# Nanobody substitutions against YfcL

The target is the YfcL protein from Alteromonadaceae: MTEQQFIAYIEEIEQHFHQTVAEGSEQELFVSSYLNGHFDLMVSRALNLGIYSTEALDKAVRESLQQAFDNKELEPDDQQQVIRLWQRLNP

The starting nanobody, numbered sequentially along its chain: EVQLVESGGGLVQPGGSLTLSCAASGFLSDFLLIAWYRQAPGKKRELVAYITSVDILYYMKSVKGRFTISRDNAKNSVYLQMNSLRAEDTAVYYCAAFYRRTKKLYWGQGTLVTVSS

Predicted complex (target, then binder):
């Protein structure tokens, strides 16, 4: 996809994160903010490398999350909620 | 225990500037984000700006280009620089921090900003 299309895709996902900060419950805020950290790092890497692919971004985000899950950073229920959120934002 | 204290509010003329400070007494390394909210009389509390633990910034549309959020980890503080202030910026401003370990949003008590001639 074009750089412009990729940035538009990123911006729509970022809209969800800030809406959750504005209006979300504490659990929604936790799940969204956790995902946001991983997403933003992977977006920054993709932009620095000139990789404008939602498929490549999805793989990077899932790998980054899986490393955190393997380090037991989150309880299993929270892990499931983070993955479900990513699936909702990245159909 | 996490405590947040806002300061720097006051009366200012339209077009003026103020710097709000939010001093945290808790665990600086444990937050996922720190945000500024505001609530004008008779209105719902609204998000103004936030900064994440990895320095990602957000500003609401009406303040973008006028307000700047920053943090100073050495002073355990977050700042909101407010420039080109308008009457509609009049509100009680609240600092809030969301901590990973507790999964809780901690609130300060607020600081009043009044923009009036």
């Amino acid at each position: 996809m074009t750089e412009q299309q990729f940035i538009a895709y990123i911006e729509e996902i970022e809209q969800h994160f800030h809406q959750t900060v504005a209006e979300g419950s504490e659990q929604e805020l936790f799940v969204s903010s956790y995902l946001n950290g991983h997403f933003d790092l992977m977006v920054s890497r993709a932009l620095n490398l000139g990789i404008y692919s939602t498929e490549a971004l999805d793989k990077a985000v899932r790998e980054s999350l899986q490393q955190a899950f393997d380090n037991k950073e989150l309880e299993p229920d929270d892990q499931q909620q983070v993955i479900r959120l990513w699936q909702r934002l990245n159909p | 225990e996490v405590q947040l204290v806002e300061s720097g509010g006051g009366l200012v003329q339209p077009g003026g500037s103020l710097t709000l400070s939010c001093a945290a007494s808790g665990f600086l390394s444990d937050f996922l984000l720190i945000a500024w909210y505001r609530q004008a009389p008779g209105k719902k509390r609204e998000l103004v700006a936030y900064i994440t633990s990895v320095d990602i910034l957000y500003y609401m549309k009406s303040v973008k280009g006028r307000f700047t959020i920053s943090r100073d980890n050495a002073k355990n503080s977050v700042y909101l620089q407010m420039n080109s202030l308008r009457a509609e910026d009049t509100a009680v401003y609240y600092c809030a921090a969301f901590y990973r370990r507790t999964k809780k949003l901690y609130w300060g008590q607020g600081t009043l900003v009044t923009v009036s001639s």

All structures and effects on binding here are computed, not measured, and may be mistaken.

## Step 1

Problem: What does S53N + F98L + K103R do to the starting design?

Solution: Predicted stability is essentially unchanged, so the start remains the current lead. In CDR3, the smaller Leu98 keeps target Leu29 but loses Glu26 and Phe30. Arg103 preserves the lysine's salt bridge to target Asp78 and its contact with Phe30, adding a hydrogen bond to Gln27. Loss and gain may cancel, while binder position 53 makes no lasting contact either way.

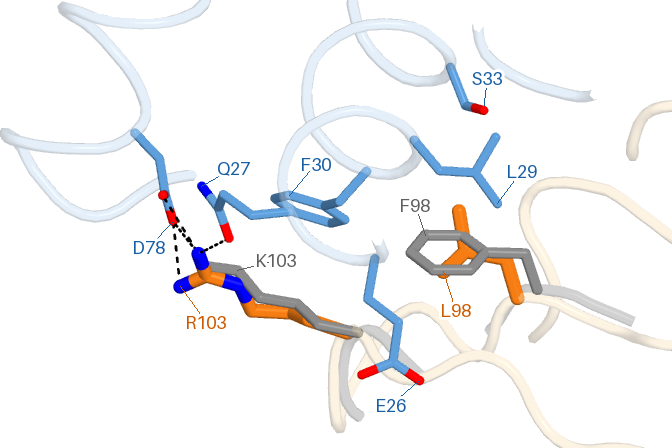
K103R and F98L beside target Glu26, Gln27, Leu29, Phe30 and Asp78, with old side chains gray, new ones orange and target residues blue. In every panel, a dashed line is a polar contact in that particular model; only those that persist from model to model count as bonds in the text.

## Step 2

Problem: How does Y58R + L105F fare?

Solution: The pair is predicted to destabilize the complex and is dropped. Arg58 in CDR2 trades packing against target His18 for a salt bridge with Glu14. Phe105 in CDR3 reaches target Leu29, but the backbone hydrogen bond to Glu26 disappears. The new contacts apparently do not repay the old ones.

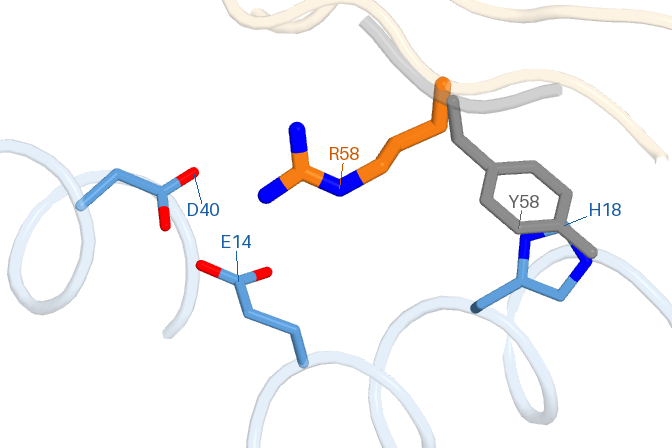
Y58R near target Glu14, His18 and Asp40.

## Step 3

Problem: What follows from Y50F + F98L + K104V?

Solution: Strong destabilization is predicted, with no reliable placement of the nanobody, and the current lead stands. Binder Tyr50 had rested against target His18 and Val21, and Phe98 against Glu26, Leu29 and Phe30, while Lys104 only grazed Glu26. The substitutions remove a hydroxyl, a ring and a charge together, so none can be singled out.

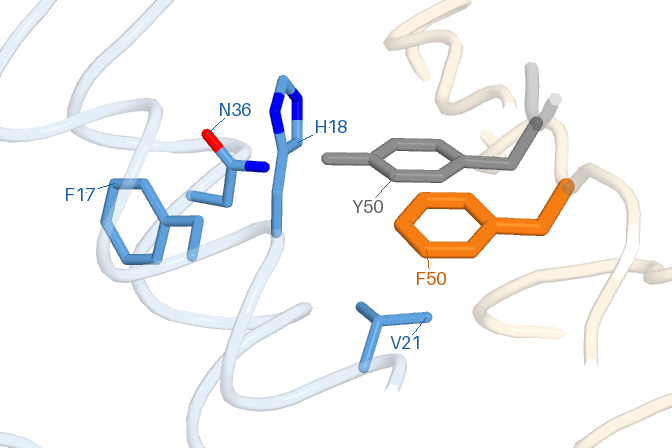
Y50F among target Phe17, His18, Val21 and Asn36.

## Step 4

Problem: What is the effect of F98L + Y99H?

Solution: This CDR3 pair is predicted to stabilize the complex greatly, and the variant becomes the current lead. Leu98 lies against target Leu29 and Phe30, giving up the phenylalanine's contact with Glu26. Binder position 99 has no consistent partner before or after, so the contacts do not explain the gain. Leu98 also appeared in steps 1 and 3, which suggests that the accompanying substitutions matter.

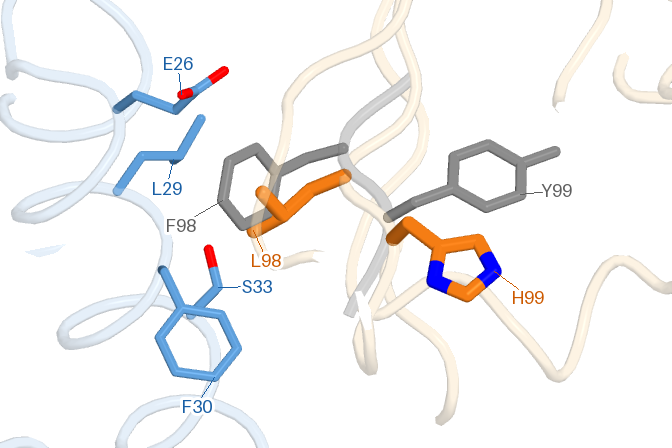
F98L and Y99H with target Glu26, Leu29, Phe30 and Ser33.

## Step 5

Problem: How does L33I + K104Y compare with the current lead?

Solution: It is predicted to destabilize the complex and is set aside. Ile33 in CDR1 touches target Val21 as leucine did, whereas Tyr104 in CDR3 only brushes target Glu26, against which the lysine had packed. Losing a positive charge beside that glutamate may be costly, as may isoleucine's different branching.

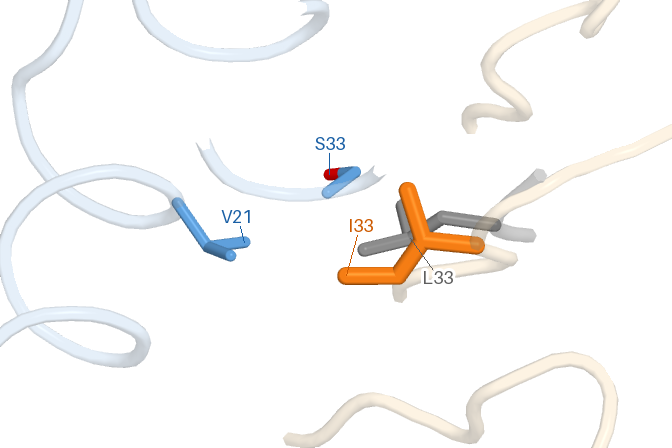
L33I beside target Val21 and Ser33.

## Step 6

Problem: What happens with L32V + Y58L?

Solution: The complex is predicted to be much less stable, and neither substitution is kept. Leu32 in CDR1 had spanned target Phe30, Ser33 and Tyr34, while Tyr58 in CDR2 leaned on target His18. Shorter side chains might fall short of these surfaces, but the variant yields no dependable structure in which to check.

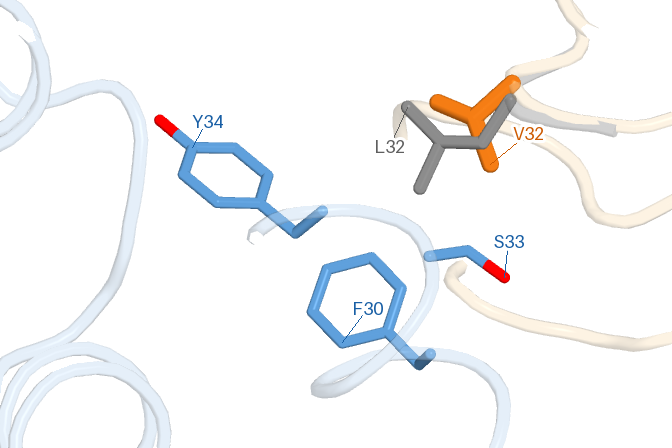
L32V, superimposed on the earlier design's pose, with target Phe30, Ser33 and Tyr34.

## Step 7

Problem: Where does Y58Q + L98P leave the design?

Solution: These substitutions are predicted to stabilize the complex, and both enter the current lead. Their own contacts shrink: Gln58 merely skims target Glu14 and His18, and Pro98 keeps target Leu29 but loses Phe30.

Elsewhere, binder Leu47 gains contact with target His18, binder Tyr50 moves its hydrogen bond to that histidine's backbone, and binder Leu33 shifts from target Val21 to Ser33. The benefit may come from this resettling, or from proline stiffening CDR3.

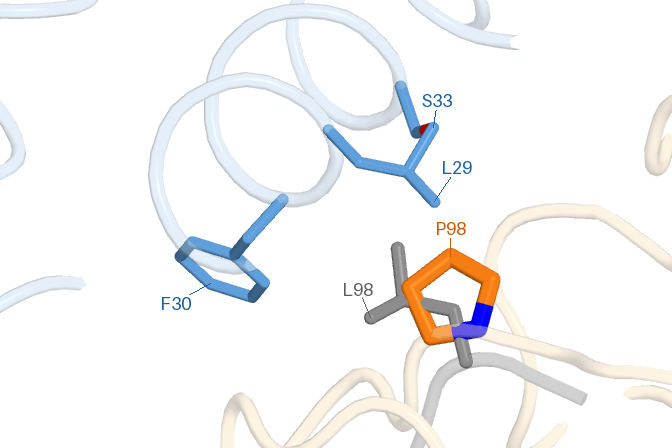
L98P next to target Leu29, Phe30 and Ser33.

## Step 8

Problem: What comes of I56K + K103Y + L105N?

Solution: The trio is predicted to destabilize the complex severely and is discarded. Lys56 in CDR2 replaces packing against target Asp40 with salt bridges to Glu14 and Asp40. Asn105 hydrogen-bonds to target Glu26 but leaves Leu29. Tyr103 retains target Phe30 and reaches Leu74 and the Glu73 backbone, forfeiting salt bridges to Glu75 and Asp78.

Binder Leu47 also loses its contact with target His18, and Tyr50 its hydrogen bond there. Together, these losses seem to outweigh the new polar contacts.

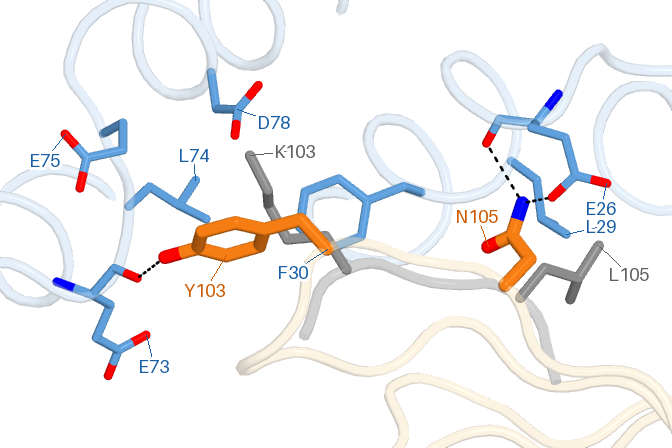
K103Y and L105N with target Glu26, Leu29, Phe30, Glu73, Leu74, Glu75 and Asp78.

## Step 9

Problem: How does the complex respond to H99L + K103I?

Solution: A large loss of stability is predicted, without a credible binding arrangement, so the current lead stays. In CDR3, His99 had hardly touched target Phe30, while Lys103 lay against that ring and paired with Glu75 and Asp78. Isoleucine cannot form those salt bridges, a plausible cause, though H99L may contribute.

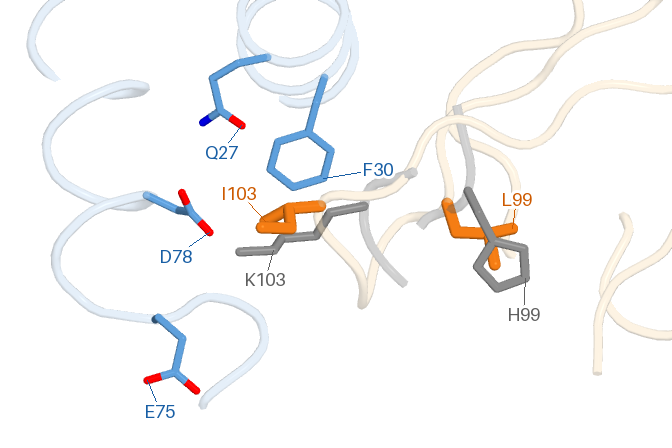
K103I and H99L near target Gln27, Phe30, Glu75 and Asp78.

## Step 10

Problem: What does Y50W + K103L bring?

Solution: It is predicted to destabilize the complex sharply, leaving the nanobody's position uncertain, and is not adopted. Binder Tyr50 had contacted target His18 and Val21 and hydrogen-bonded to the His18 backbone, a fit that bulkier tryptophan may not reproduce. Leu103 also lacks the charge that paired with target Glu75 and Asp78. Either change could be responsible.

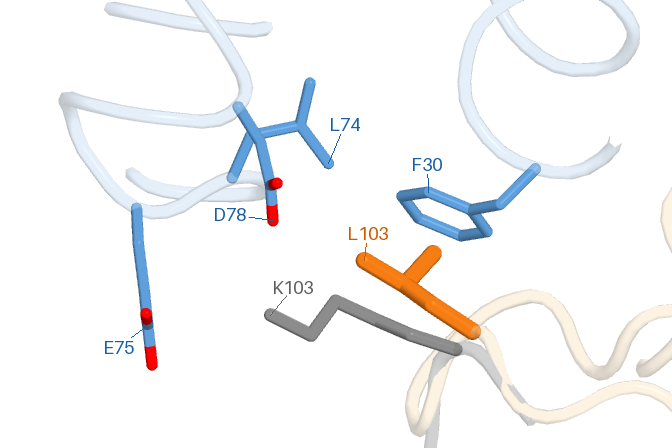
K103L, overlaid on the earlier design's pose, with target Phe30, Leu74, Glu75 and Asp78.

## Step 11

Problem: What is the outcome of I56R + R100P?

Solution: Predicted stability falls steeply, and the pair is rejected. Arg56 keeps the isoleucine's contact with target Asp40 and forms salt bridges to it and Glu14. However, binder Tyr50 and Leu105 lose their hydrogen bonds to target His18 and Glu26, respectively, and binder Leu47 parts from His18. Pro100, like the arginine before it, scarcely meets target Phe30. A long side chain in CDR2 or a constrained backbone in CDR3 may shift the whole nanobody.

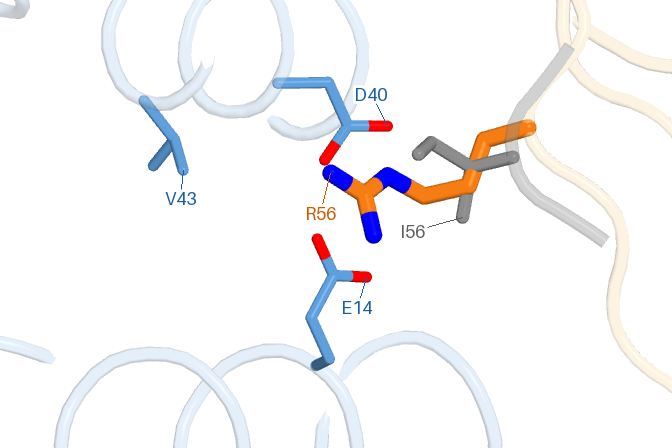
I56R beside target Glu14, Asp40 and Val43.

## Step 12

Problem: How does I56T + Q58S + P98N turn out?

Solution: The combination is predicted to stabilize the complex and becomes the current lead. Thr56 still rests against target Asp40 and now hydrogen-bonds to it. Ser58 turns a glancing contact with target His18 into a hydrogen bond, and Asn98 exchanges packing against target Leu29 for a hydrogen bond to Ser33.

Binder Leu33 also regains target Val21, and binder Val54 meets target Leu41. Compact polar side chains appear to suit these helical surfaces, although the credit cannot be divided among them.

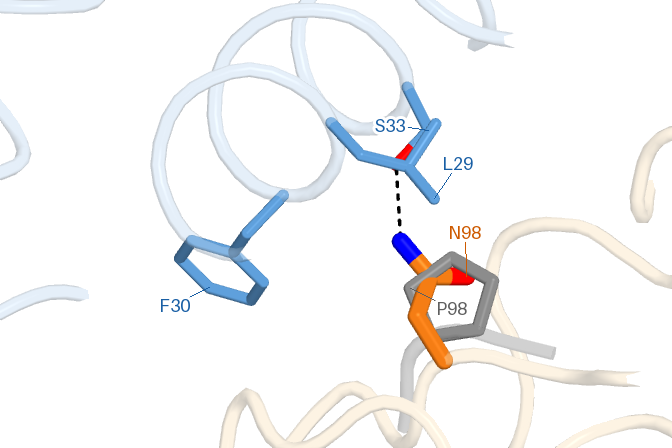
P98N with target Leu29, Phe30 and Ser33.

## Step 13

Problem: What results from H99F + K103L?

Solution: Marked destabilization of the complex is predicted, with no trustworthy bound structure, and the current lead is retained. Binder His99 had only grazed target Phe30, whereas Lys103 contacted the ring and formed a salt bridge with Asp78. As in steps 9 and 10, a hydrophobic residue at binder position 103 accompanies a large loss, which suggests a role for the charge without isolating it.

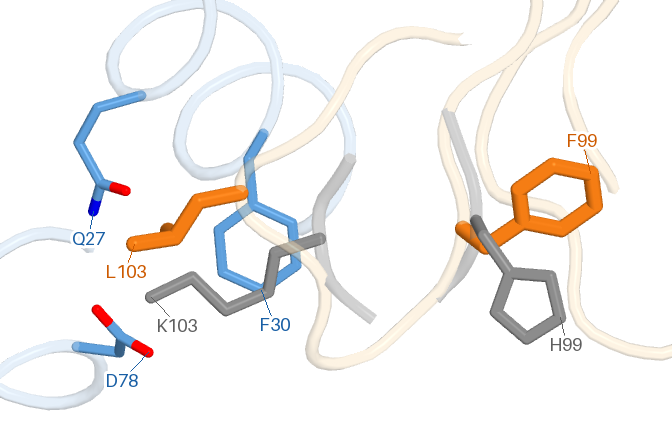
K103L and H99F near target Gln27, Phe30 and Asp78.

## Step 14

Problem: What does V54D + T56Y + L105R do?

Solution: It is predicted to destabilize the complex greatly and goes no further. Asp54 abandons target Leu41 and just brushes Gly37. Tyr56 spreads over target Glu14, Asn36 and Asp40 without the threonine's hydrogen bond, while Arg105 holds target Glu26 but loses Leu29.

Binder Tyr50 switches its hydrogen bond from target His18 to Asn36, binder Asn98 loses its bond to Ser33, and binder Leu32 leaves Tyr34. Charges facing target leucines, along with added bulk, may unsettle the fit.

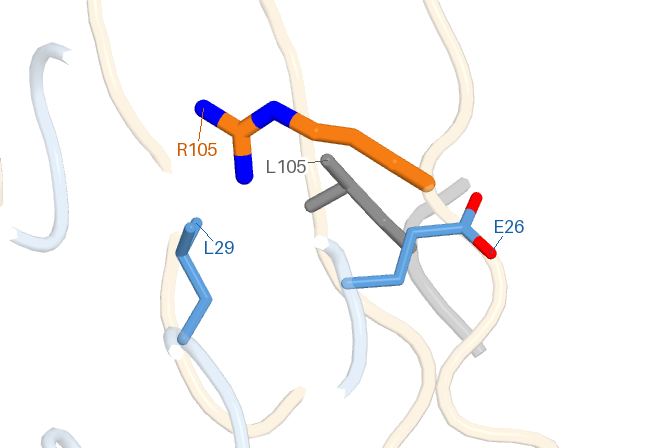
L105R beside target Glu26 and Leu29.

## Step 15

Problem: How does L32Y + H99S + R100V perform?

Solution: The prediction is a far less stable complex with no well-defined arrangement, so the variant is dropped. Binder Leu32 had nestled against target Phe30, Ser33 and Tyr34, where tyrosine may be too large. His99 and Arg100 made only faint contact with target Phe30, but replacing them could alter the shape of CDR3.

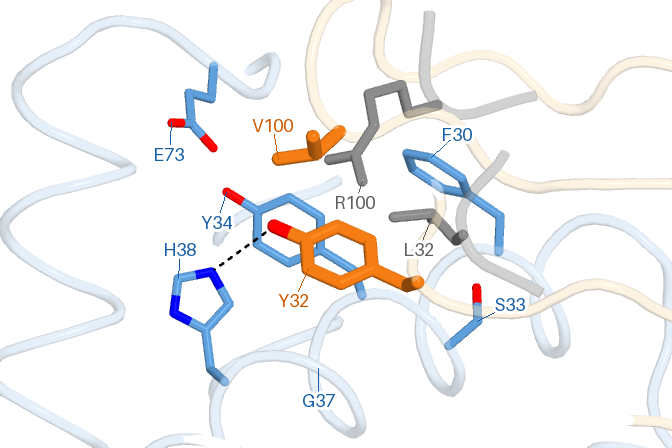
L32Y and R100V with target Phe30, Ser33, Tyr34, Gly37, His38 and Glu73.

## Step 16

Problem: What is the effect of L32Q + K103H?

Solution: The pair is predicted to destabilize the complex and is not kept. Gln32 preserves the leucine's contacts and adds a hydrogen bond to the backbone of target Ser33. His103, probably neutral, keeps target Phe30 and bonds to Gln27 but loses the Asp78 salt bridge.

Binder Leu33 gains target Leu29, and the backbone of binder Leu47 bonds to target His18. Meanwhile, binder Tyr50 leaves His18 for target Asn36, and binder Val54 loses Leu41. The lost charge pairing and CDR2 contacts may outweigh the additions.

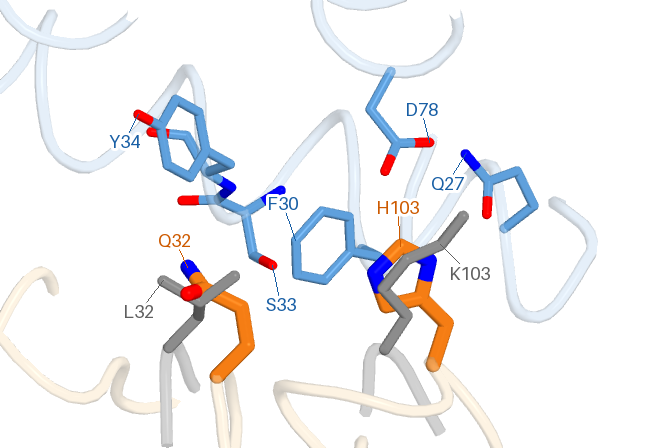
L32Q and K103H among target Gln27, Phe30, Ser33, Tyr34 and Asp78.

## What YfcL wants from a binder

The best design overall comes from step 12 and carries I56T + Y58S + F98N + Y99H relative to the start. Its complex is predicted to be far more stable, with a confidently modelled interface.

Its sequence is: EVQLVESGGGLVQPGGSLTLSCAASGFLSDFLLIAWYRQAPGKKRELVAYITSVDTLSYMKSVKGRFTISRDNAKNSVYLQMNSLRAEDTAVYYCAANHRRTKKLYWGQGTLVTVSS

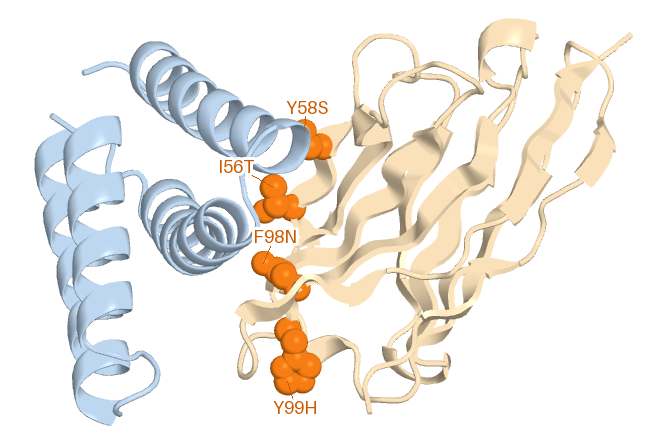
The whole final complex, with the target pale blue, the binder pale orange and side chains that differ from the start as orange spheres.

The predictions favor a nanobody that covers the target's helices with moderately sized hydrophobic side chains: Leu32 against target Phe30 and Tyr34, Leu33 and framework Leu47 against Val21, Val54 against Leu41, and Leu105 against Leu29. Binder Tyr37 and Tyr50 hydrogen-bond to the target backbone at Val21 and His18, respectively, and the backbone of binder Leu105 bonds to Glu26.

Around this core, they favor small polar residues as a group, with binder Thr56, Ser58 and Asn98 bonding to target Asp40, His18 and Ser33. Binder position 103 appears to need a long, positive side chain that lies along target Phe30 and reaches Asp78.

The predictions disfavor variants that remove that charge, put long or bulky residues at binder position 56, or replace binder Leu32, Tyr50 or Leu105, although each of these changes came with others. Extra salt bridges to target Glu14 bring no predicted gain in the variants that form them, all of which give up established contacts.